# Side-chain swaps in a nanobody against an autophagy-related protein

Target, an autophagy-related protein: MAKSSFKMEHTLERRQAEASHIREKYPDRIPVIVERAEKSGVPEIDKKKYLVPADLTVGQFVYVVRKRIKLGPEKAIFIFVKNILPPTASMMSVIYEEYKDEDGFLYMTYSGENTFGF

Starting nanobody, numbered sequentially along the chain: QVQLAETGGGLVQPGGARTLSCAASESILSKADVGWYRQAPGKPRELVAEITSSGSKTYGDSLKGRFTISRDNAANTVNLQMNNLAPEDTALYYCNALRVTFMIWEGYWGQGTQVTVSS

Backbone model:
Amino acid sequence: MAKSSFKMEHTLERRQAEASHIREKYPDRIPVIVERAEKSGVPEIDKKKYLVPADLTVGQFVYVVRKRIKLGPEKAIFIFVKNILPPTASMMSVIYEEYKDEDGFLYMTYSGENTFGF
Amino acid sequence: QVQLAETGGGLVQPGGARTLSCAASESILSKADVGWYRQAPGKPRELVAEITSSGSKTYGDSLKGRFTISRDNAANTVNLQMNNLAPEDTALYYCNALRVTFMIWEGYWGQGTQVTVSS
């Protein structure tokens, strides 16, 4: 898996401090970093940092990402966590607890292709 | 890109007063929750004061009502008035601005301004 550009731009200590701060202020929200996969064929997202309601589903969040990248309704988008395509009915809080990074963020990668990274 | 700048620090005698100012390079502070934090060497960062985008104010317990936070939207600043300063108030003071819009969050920290209280 290609390394996150957010992780390359920020030290672990800074990322941990930021995630901790936002979790203290919004304990019912999930801090998420959304990035485009290499070779994705879809537009780059303009904002990477998301603070999602804990009870939002993965499918609902996919819709948010589609709108941010202005993806046409005919085009597919797939959002991965650690190379896994999470079930769309899963709550973001469940995905967060299972897959959160050591820095306290949940990292998600989107692609126009159903296969990530080979 | 938004940058926050703290000013007003420096050396102050015990019992003295200081006003710190947090300015932003863009017009974000009127729509953000803005907080002042401090960190002394070897100690964890602690909340000093926060003013929400709606104007609600919260203060850290250790401050005993000596500090006042205010927002000046015309100047695009958030100010911290500190009174009756004591050596334990010596720390690096920073501002943080946080704006949440439709699940997108923008968080910014300044570099900090040093306040040193000594006789």
């Amino acid at each position: 898996m290609a390394k996150s550009s957010f992780k390359m731009e920020h030290t672990l200590e800074r990322r941990q401090a930021e995630a901790s701060h936002i979790r203290e202020k919004y304990p019912d929200r999930i801090p998420v970093i959304v990035e485009r996969a290499e070779k994705s064929g879809v537009p780059e997202i303009d904002k990477k940092k998301y603070l999602v309601p804990a009870d939002l589903t993965v499918g609902q969040f996919v819709y948010v990402v589609r709108k941010r990248i202005k993806l046409g309704p005919e085009k597919a988008i797939f959002i991965f966590v650690k190379n896994i395509l999470p079930p769309t009915a899963s709550m973001m809080s469940v995905i967060y607890e299972e897959y959160k990074d050591e820095d306290g963020f949940l990292y998600m990668t989107y692609s126009g292709e159903n296969t990530f990274g080979f | 890109q938004v940058q926050l700048a703290e000013t007003g620090g420096g050396l102050v005698q015990p019992g003295g007063a200081r006003t710190l100012s947090c300015a932003a390079s863009e017009s974000i502070l009127s729509k953000a929750d803005v907080g002042w934090y401090r960190q002394a060497p070897g100690k964890p960062r602690e909340l000093v004061a926060e003013i929400t985008s709606s104007g609600s104010k919260t203060y850290g317990d250790s401050l005993k009502g000596r500090f006042t936070i205010s927002r000046d939207n015309a100047a695009n600043t958030v100010n911290l008035q500190m009174n009756n300063l004591a050596p334990e108030d010596t720390a690096l003071y920073y501002c943080n601005a946080l704006r949440v819009t439709f699940m997108i969050w923008e968080g910014y920290w300044g570099q900090g301004t040093q306040v040193t209280v000594s006789s």

All structures and outcomes below were predicted by computation, and none was tested experimentally.

1. The first mutant carried I104V/W105Y in the nanobody's CDR3 loop. I104 had touched target K47, Y50 and R68, while W105 had lain among target E18, I22, K49, Y50, L51 and F105. With both swaps applied, predicted binding was enhanced, and this mutant became the current lead. V104 gave up the R68 contact. Y105 no longer reached target F105, but kept a backbone hydrogen bond to K49 and added a hydrogen bond to E18. A ring with a polar tip may suit this partly hydrophobic pocket, although neither swap was tested alone.

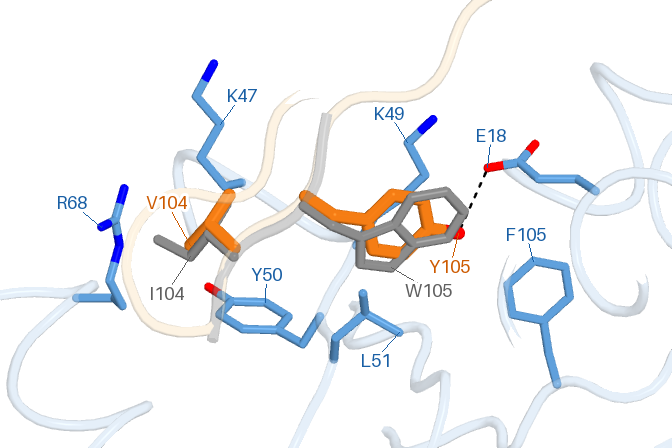
I104V/W105Y, with old side chains in gray, new ones in orange, and target residues including E18, K49 and Y50 in blue. Dashes in these pictures mark polar contacts in a single prediction; some don't hold up in repeat predictions, and the text doesn't count them.

2. Y105R replaced the tyrosine that lay against target I22 and L51 and bonded to E18. For predicted binding, it was strongly detrimental. The nanobody could not be placed reliably on the target. Arginine could in principle pair with E18, but probably substituted poorly for a ring between hydrophobic side chains.

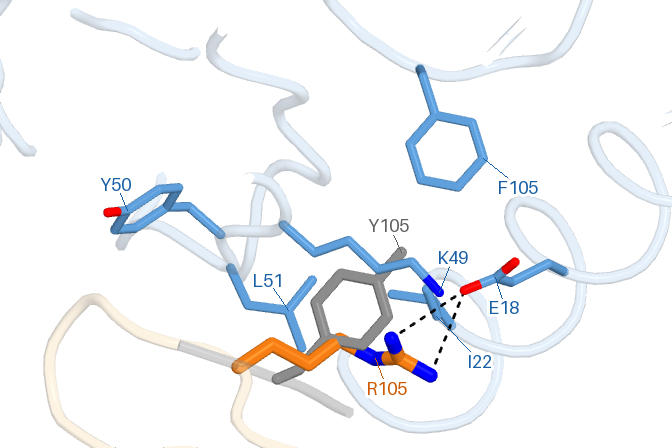
Y105R beside target E18, I22 and L51.

3. V104K/Y105F changed the valine touching target K47 and Y50 and removed the tyrosine hydroxyl near target E18. The computed verdict was strongly unfavorable. No dependable binding geometry emerged. Either the missing hydroxyl or a new positive charge near K47 could have contributed.

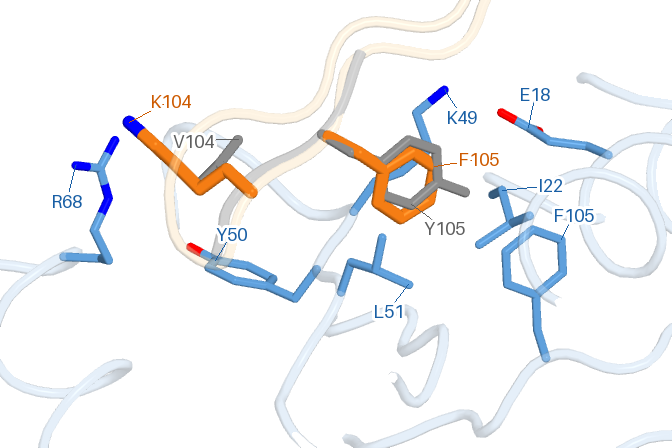
V104K/Y105F near target E18, Y50 and R68.

4. L98F/Y105L altered the pocket tyrosine and a CDR3 leucine resting on target I22, K25 and Y26. With these swaps, predicted binding was reduced. F98 touched target H21 and I22, L105 lacked the contacts with target E18 and L51, and nanobody F102 lost a backbone hydrogen bond to target R29. Poorer fit at either position was plausible.

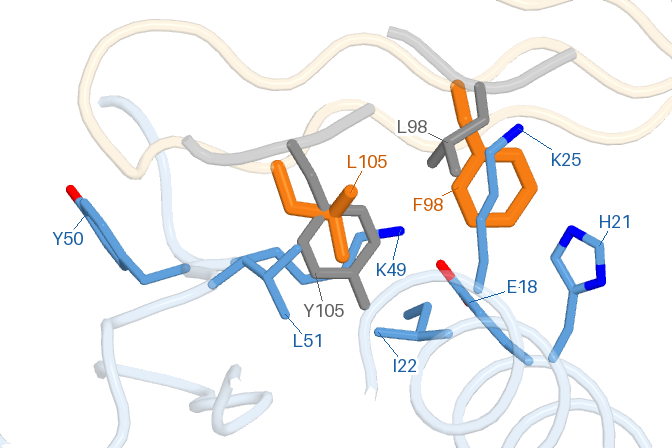
L98F/Y105L among target H21, I22 and K49.

5. V100Y/E106D changed two CDR3 residues: V100 touched target Y26, and E106 had no lasting partner. For modelled binding, the pair was detrimental. Y100 added packing against target L51 and a hydrogen bond to its backbone, and D106 formed a salt bridge with target K47. Nanobody F102 again lost its bond to target R29, suggesting that the gains came with a costly shift of the loop.

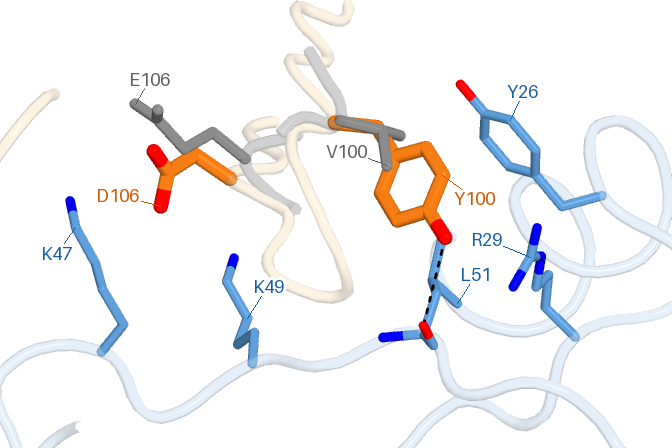
V100Y/E106D near target Y26, K47 and L51.

6. T58K/L98V changed a CDR2 threonine with no steady contact and shortened the leucine on target I22, K25 and Y26. The predicted verdict was favorable, and both swaps joined the current lead. V98 kept all three contacts, while K58 found no regular partner. Nanobody D33 traded its salt bridge with target K25 for a hydrogen bond to Y26, and nanobody F102 lost its bond to target R29. Valine may have seated more easily against the target helix, but the two swaps' effects were not separated.

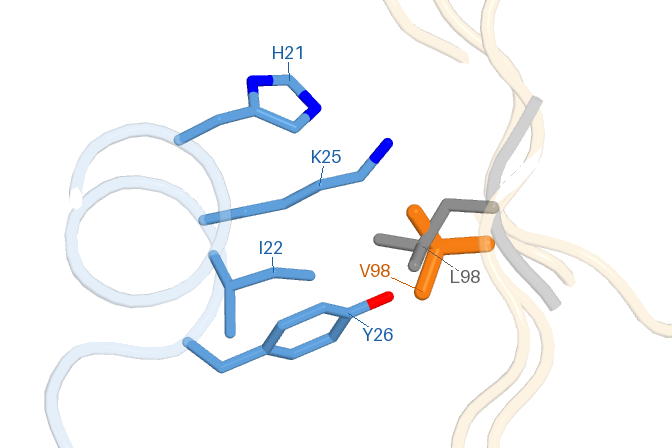
L98V against target I22, K25 and Y26.

7. G107N gave a side chain to a CDR3 glycine that only grazed target K49. With it applied, predicted binding was enhanced, and the mutant became the current lead. N107 lay against target E18 and I22, probably extending the surface already covered by nanobody Y105.

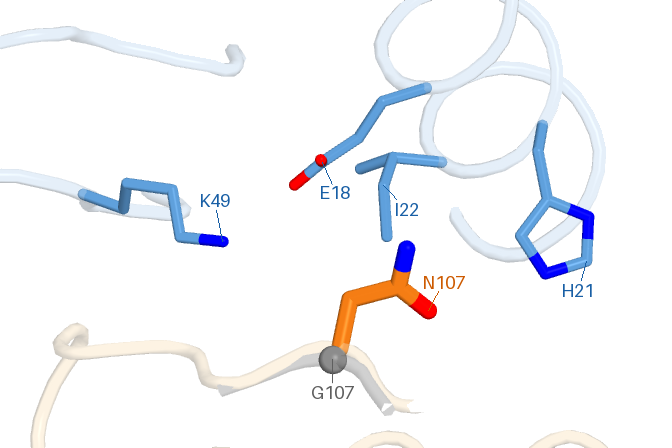
G107N beside target E18, I22 and K49.

8. N96S shortened the CDR3 asparagine that both touched and hydrogen-bonded to target H21. For computed binding, the swap was highly detrimental. S96 scarcely reached the histidine, so it was probably too short. A new salt bridge between nanobody E106 and target K47 did not compensate.

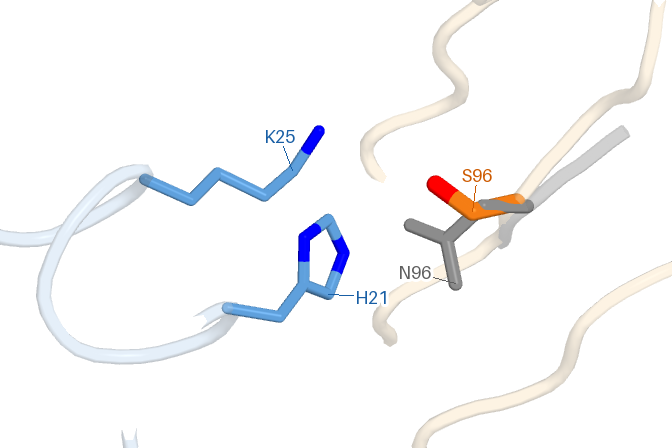
N96S near target H21 and K25.

9. V98M/V104M lengthened two valines, the first on target I22, K25 and Y26, the second on target K47 and Y50. The modelled verdict was unfavorable. M98 retained only Y26, whereas M104 added target R68. Lost packing on the helix may have outweighed the extra reach.

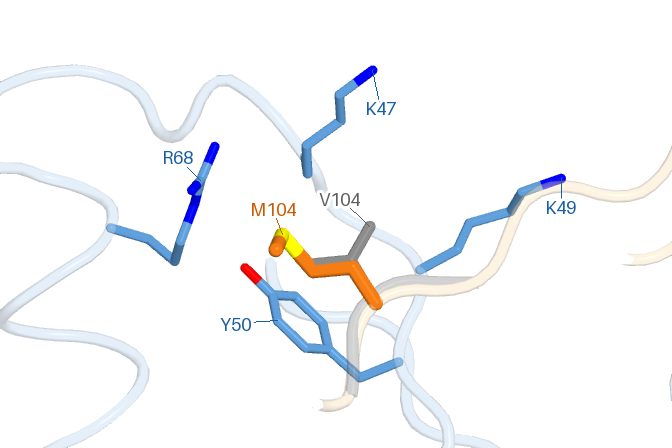
V104M near target K47, Y50 and R68.

10. V104Q/Y105I replaced the valine beside target K47 and the tyrosine bonded to target E18 and K49. With both applied, predicted binding fell sharply. Q104 gained a hydrogen bond to target R68, but I105 made neither of the tyrosine's bonds, and nanobody V98 lost target I22. The branched isoleucine may have disturbed backbone pairing with the target strand.

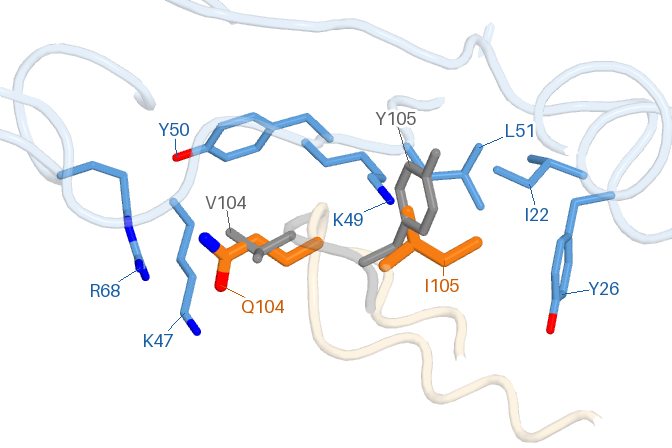
V104Q/Y105I among target I22, K49 and R68.

11. Y105K/N107K put lysines at two positions that both touched target E18 and I22. For expected binding, this was severely detrimental. The complex had no trustworthy arrangement, suggesting that attraction to E18 could not replace the original packing.

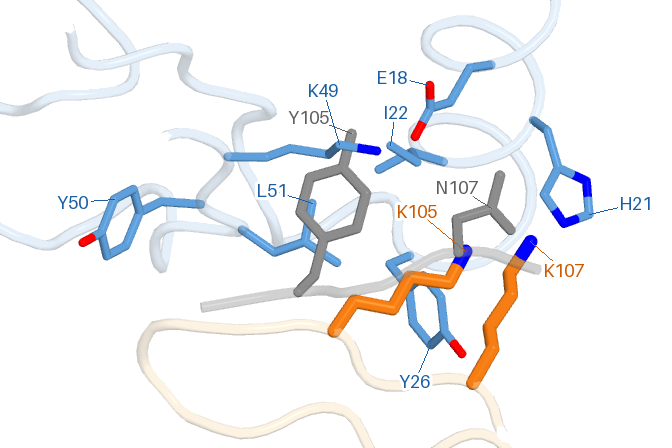
Y105K/N107K near target E18, I22 and K49.

12. E50W/Y105K removed the pocket tyrosine together with the CDR2 glutamate that formed a salt bridge with target K25. The computed verdict was strongly unfavorable. No convincing placement was found. Losing the charge pair, the ring or both could have been responsible.

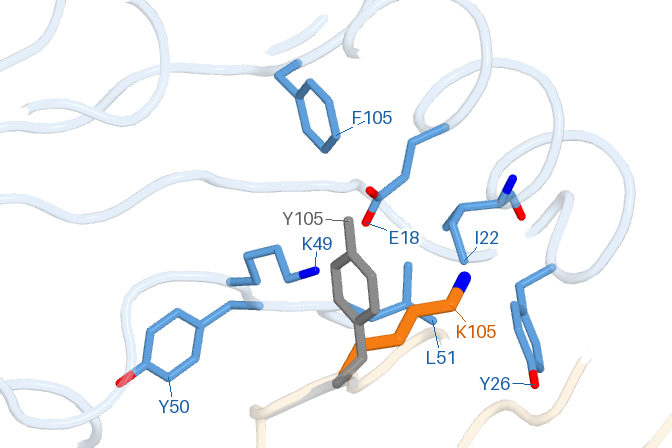
Y105K, laid onto the current lead's pose, near target E18, I22 and L51.

13. N96L exchanged the asparagine bonded to target H21 for a nonpolar residue of similar size. With this swap, predicted binding was greatly reduced. L96 still touched H21 but could not hydrogen-bond to it, and nanobody D33 regained its salt bridge with target K25. Packing alone appeared insufficient at position 96.

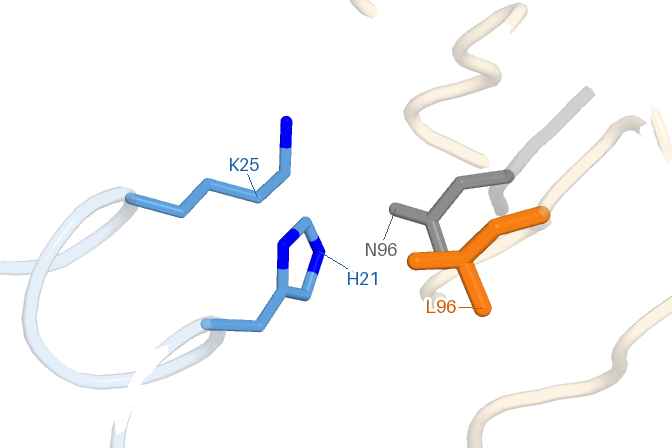
N96L beside target H21 and K25.

14. V98F enlarged the valine on target I22, K25 and Y26. For modelled binding, it was highly detrimental. F98 kept those partners and added target L51, so the contacts alone did not explain the loss. The ring may have been too bulky for a comfortable fit.

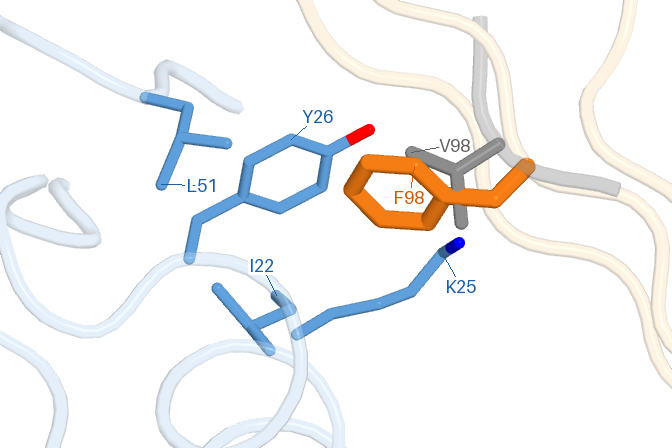
V98F among target I22, K25, Y26 and L51.

15. M103L changed the CDR3 methionine that lay among target V52, P53, L56 and V64 and paired its backbone with L51. The predicted verdict was about neutral, and the current lead kept methionine. L103 preserved the backbone bond and the contacts with P53 and V64, which apparently sufficed in this second hydrophobic pocket.

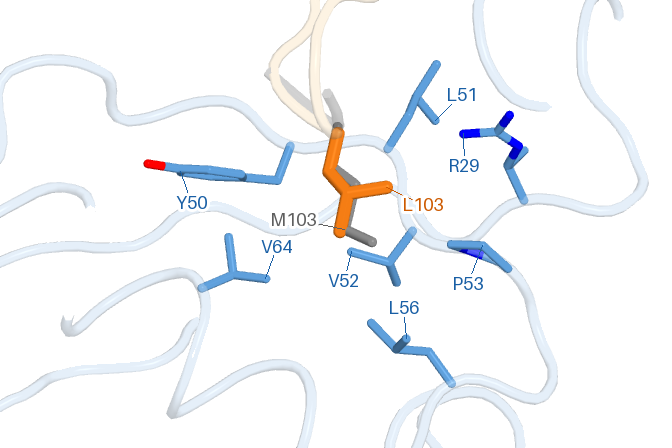
M103L near target L51, P53 and V64.

16. V98N/M103F altered that same methionine and the valine on target I22, K25 and Y26. With the pair applied, expected binding dropped steeply. F103 kept the methionine's contacts, and N98 hydrogen-bonded to K25 and Y26 but left I22. Target H21 lost its packing with nanobody Y37 and its bond to nanobody N96, a plausible source of the decline.

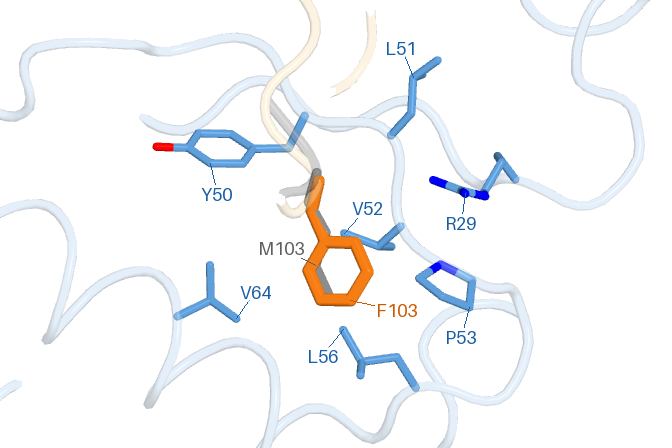
M103F among target V52, P53, L56 and V64.

17. V104F/Y105N added a ring at the position touching target K47 and Y50, and removed the one beside target I22 and L51. For computed binding, this was strongly detrimental. The nanobody had no well-defined position, suggesting that a neighboring ring could not stand in for the tyrosine.

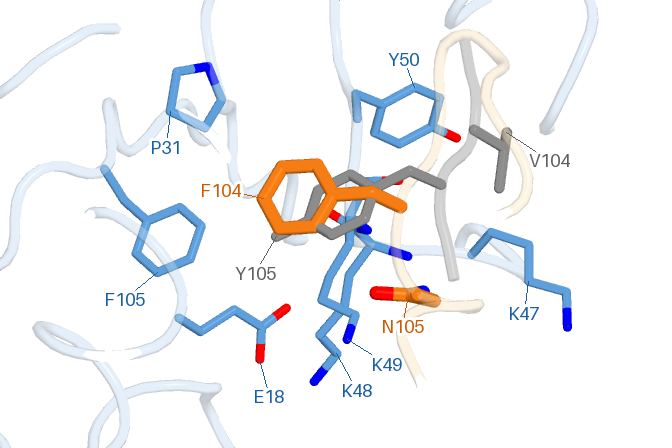
V104F/Y105N, laid onto the current lead's pose, near target E18, K47 and Y50.

18. M103A/Y105G cut back the residues occupying both pockets, one at target P53 and V64, the other at target I22 and L51. The modelled verdict was very unfavorable. No reliable complex resulted, presumably because so much buried surface had been removed.

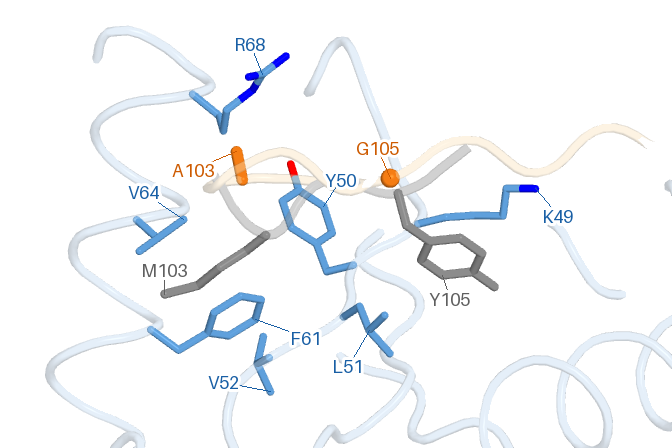
M103A/Y105G, laid onto the current lead's pose, near target K49, L51 and V64.

19. N96H placed histidine where asparagine had bonded to target H21. With it applied, predicted binding was greatly reduced. H96 kept both the packing and the hydrogen bond, while nanobody V98 lost target K25 and nanobody N107 gained a bond to target K49. These contacts gave no clear explanation, although the larger ring may have displaced its neighbors.

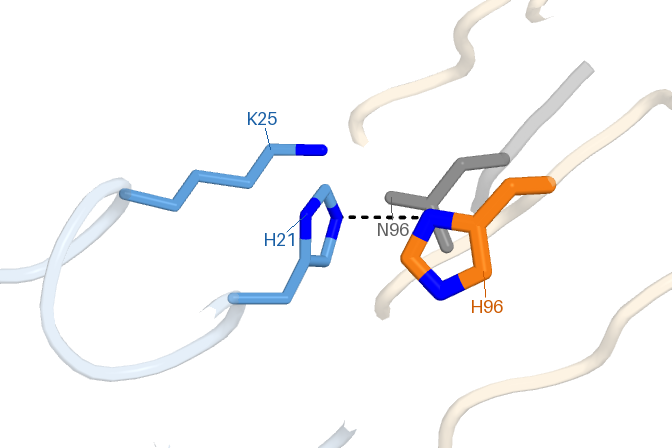
N96H beside target H21 and K25.

The best design overall was mutant 7, carrying T58K/L98V/I104V/W105Y/G107N. It was predicted to bind far better than the starting nanobody, with a confidently modelled interface.

Final sequence: QVQLAETGGGLVQPGGARTLSCAASESILSKADVGWYRQAPGKPRELVAEITSSGSKKYGDSLKGRFTISRDNAANTVNLQMNNLAPEDTALYYCNAVRVTFMVYENYWGQGTQVTVSS

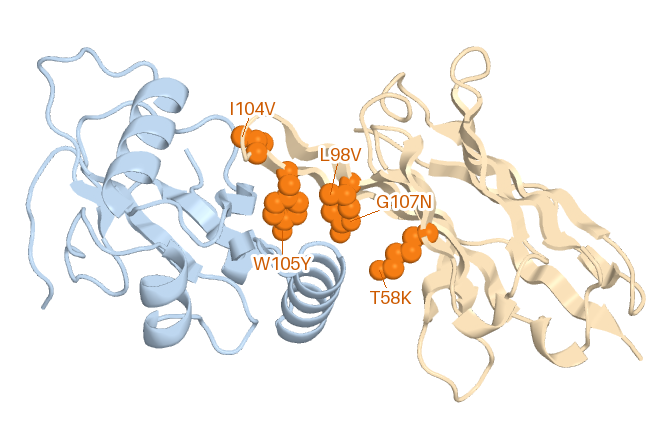
The final complex, with the target in pale blue, the nanobody in pale orange, and side chains that differ from the start as orange spheres.

The predictions favored a CDR3 that paired its backbone with target K49 and L51 and filled the two hydrophobic pockets beside that strand. Nanobody position 105 did best with tyrosine, which combined aromatic packing with a bond to target E18. Every mutant that replaced it fared worse, although only arginine was tried alone. Position 103 accepted methionine or leucine, and the best design had a compact valine at 104.

Along the target helix, the predictions favored asparagine at nanobody position 96 facing target H21, a small hydrophobic residue at 98, and asparagine over glycine at 107. Nanobody Y37 and W109 also rested on target H21, while nanobody E50 and D33 engaged target K25 and Y26, respectively. The results argued against positive charge or loss of the ring at 105, bulk at 98, and shorter, nonpolar or larger residues at 96. Added contacts, even salt bridges, did not by themselves ensure better predicted binding.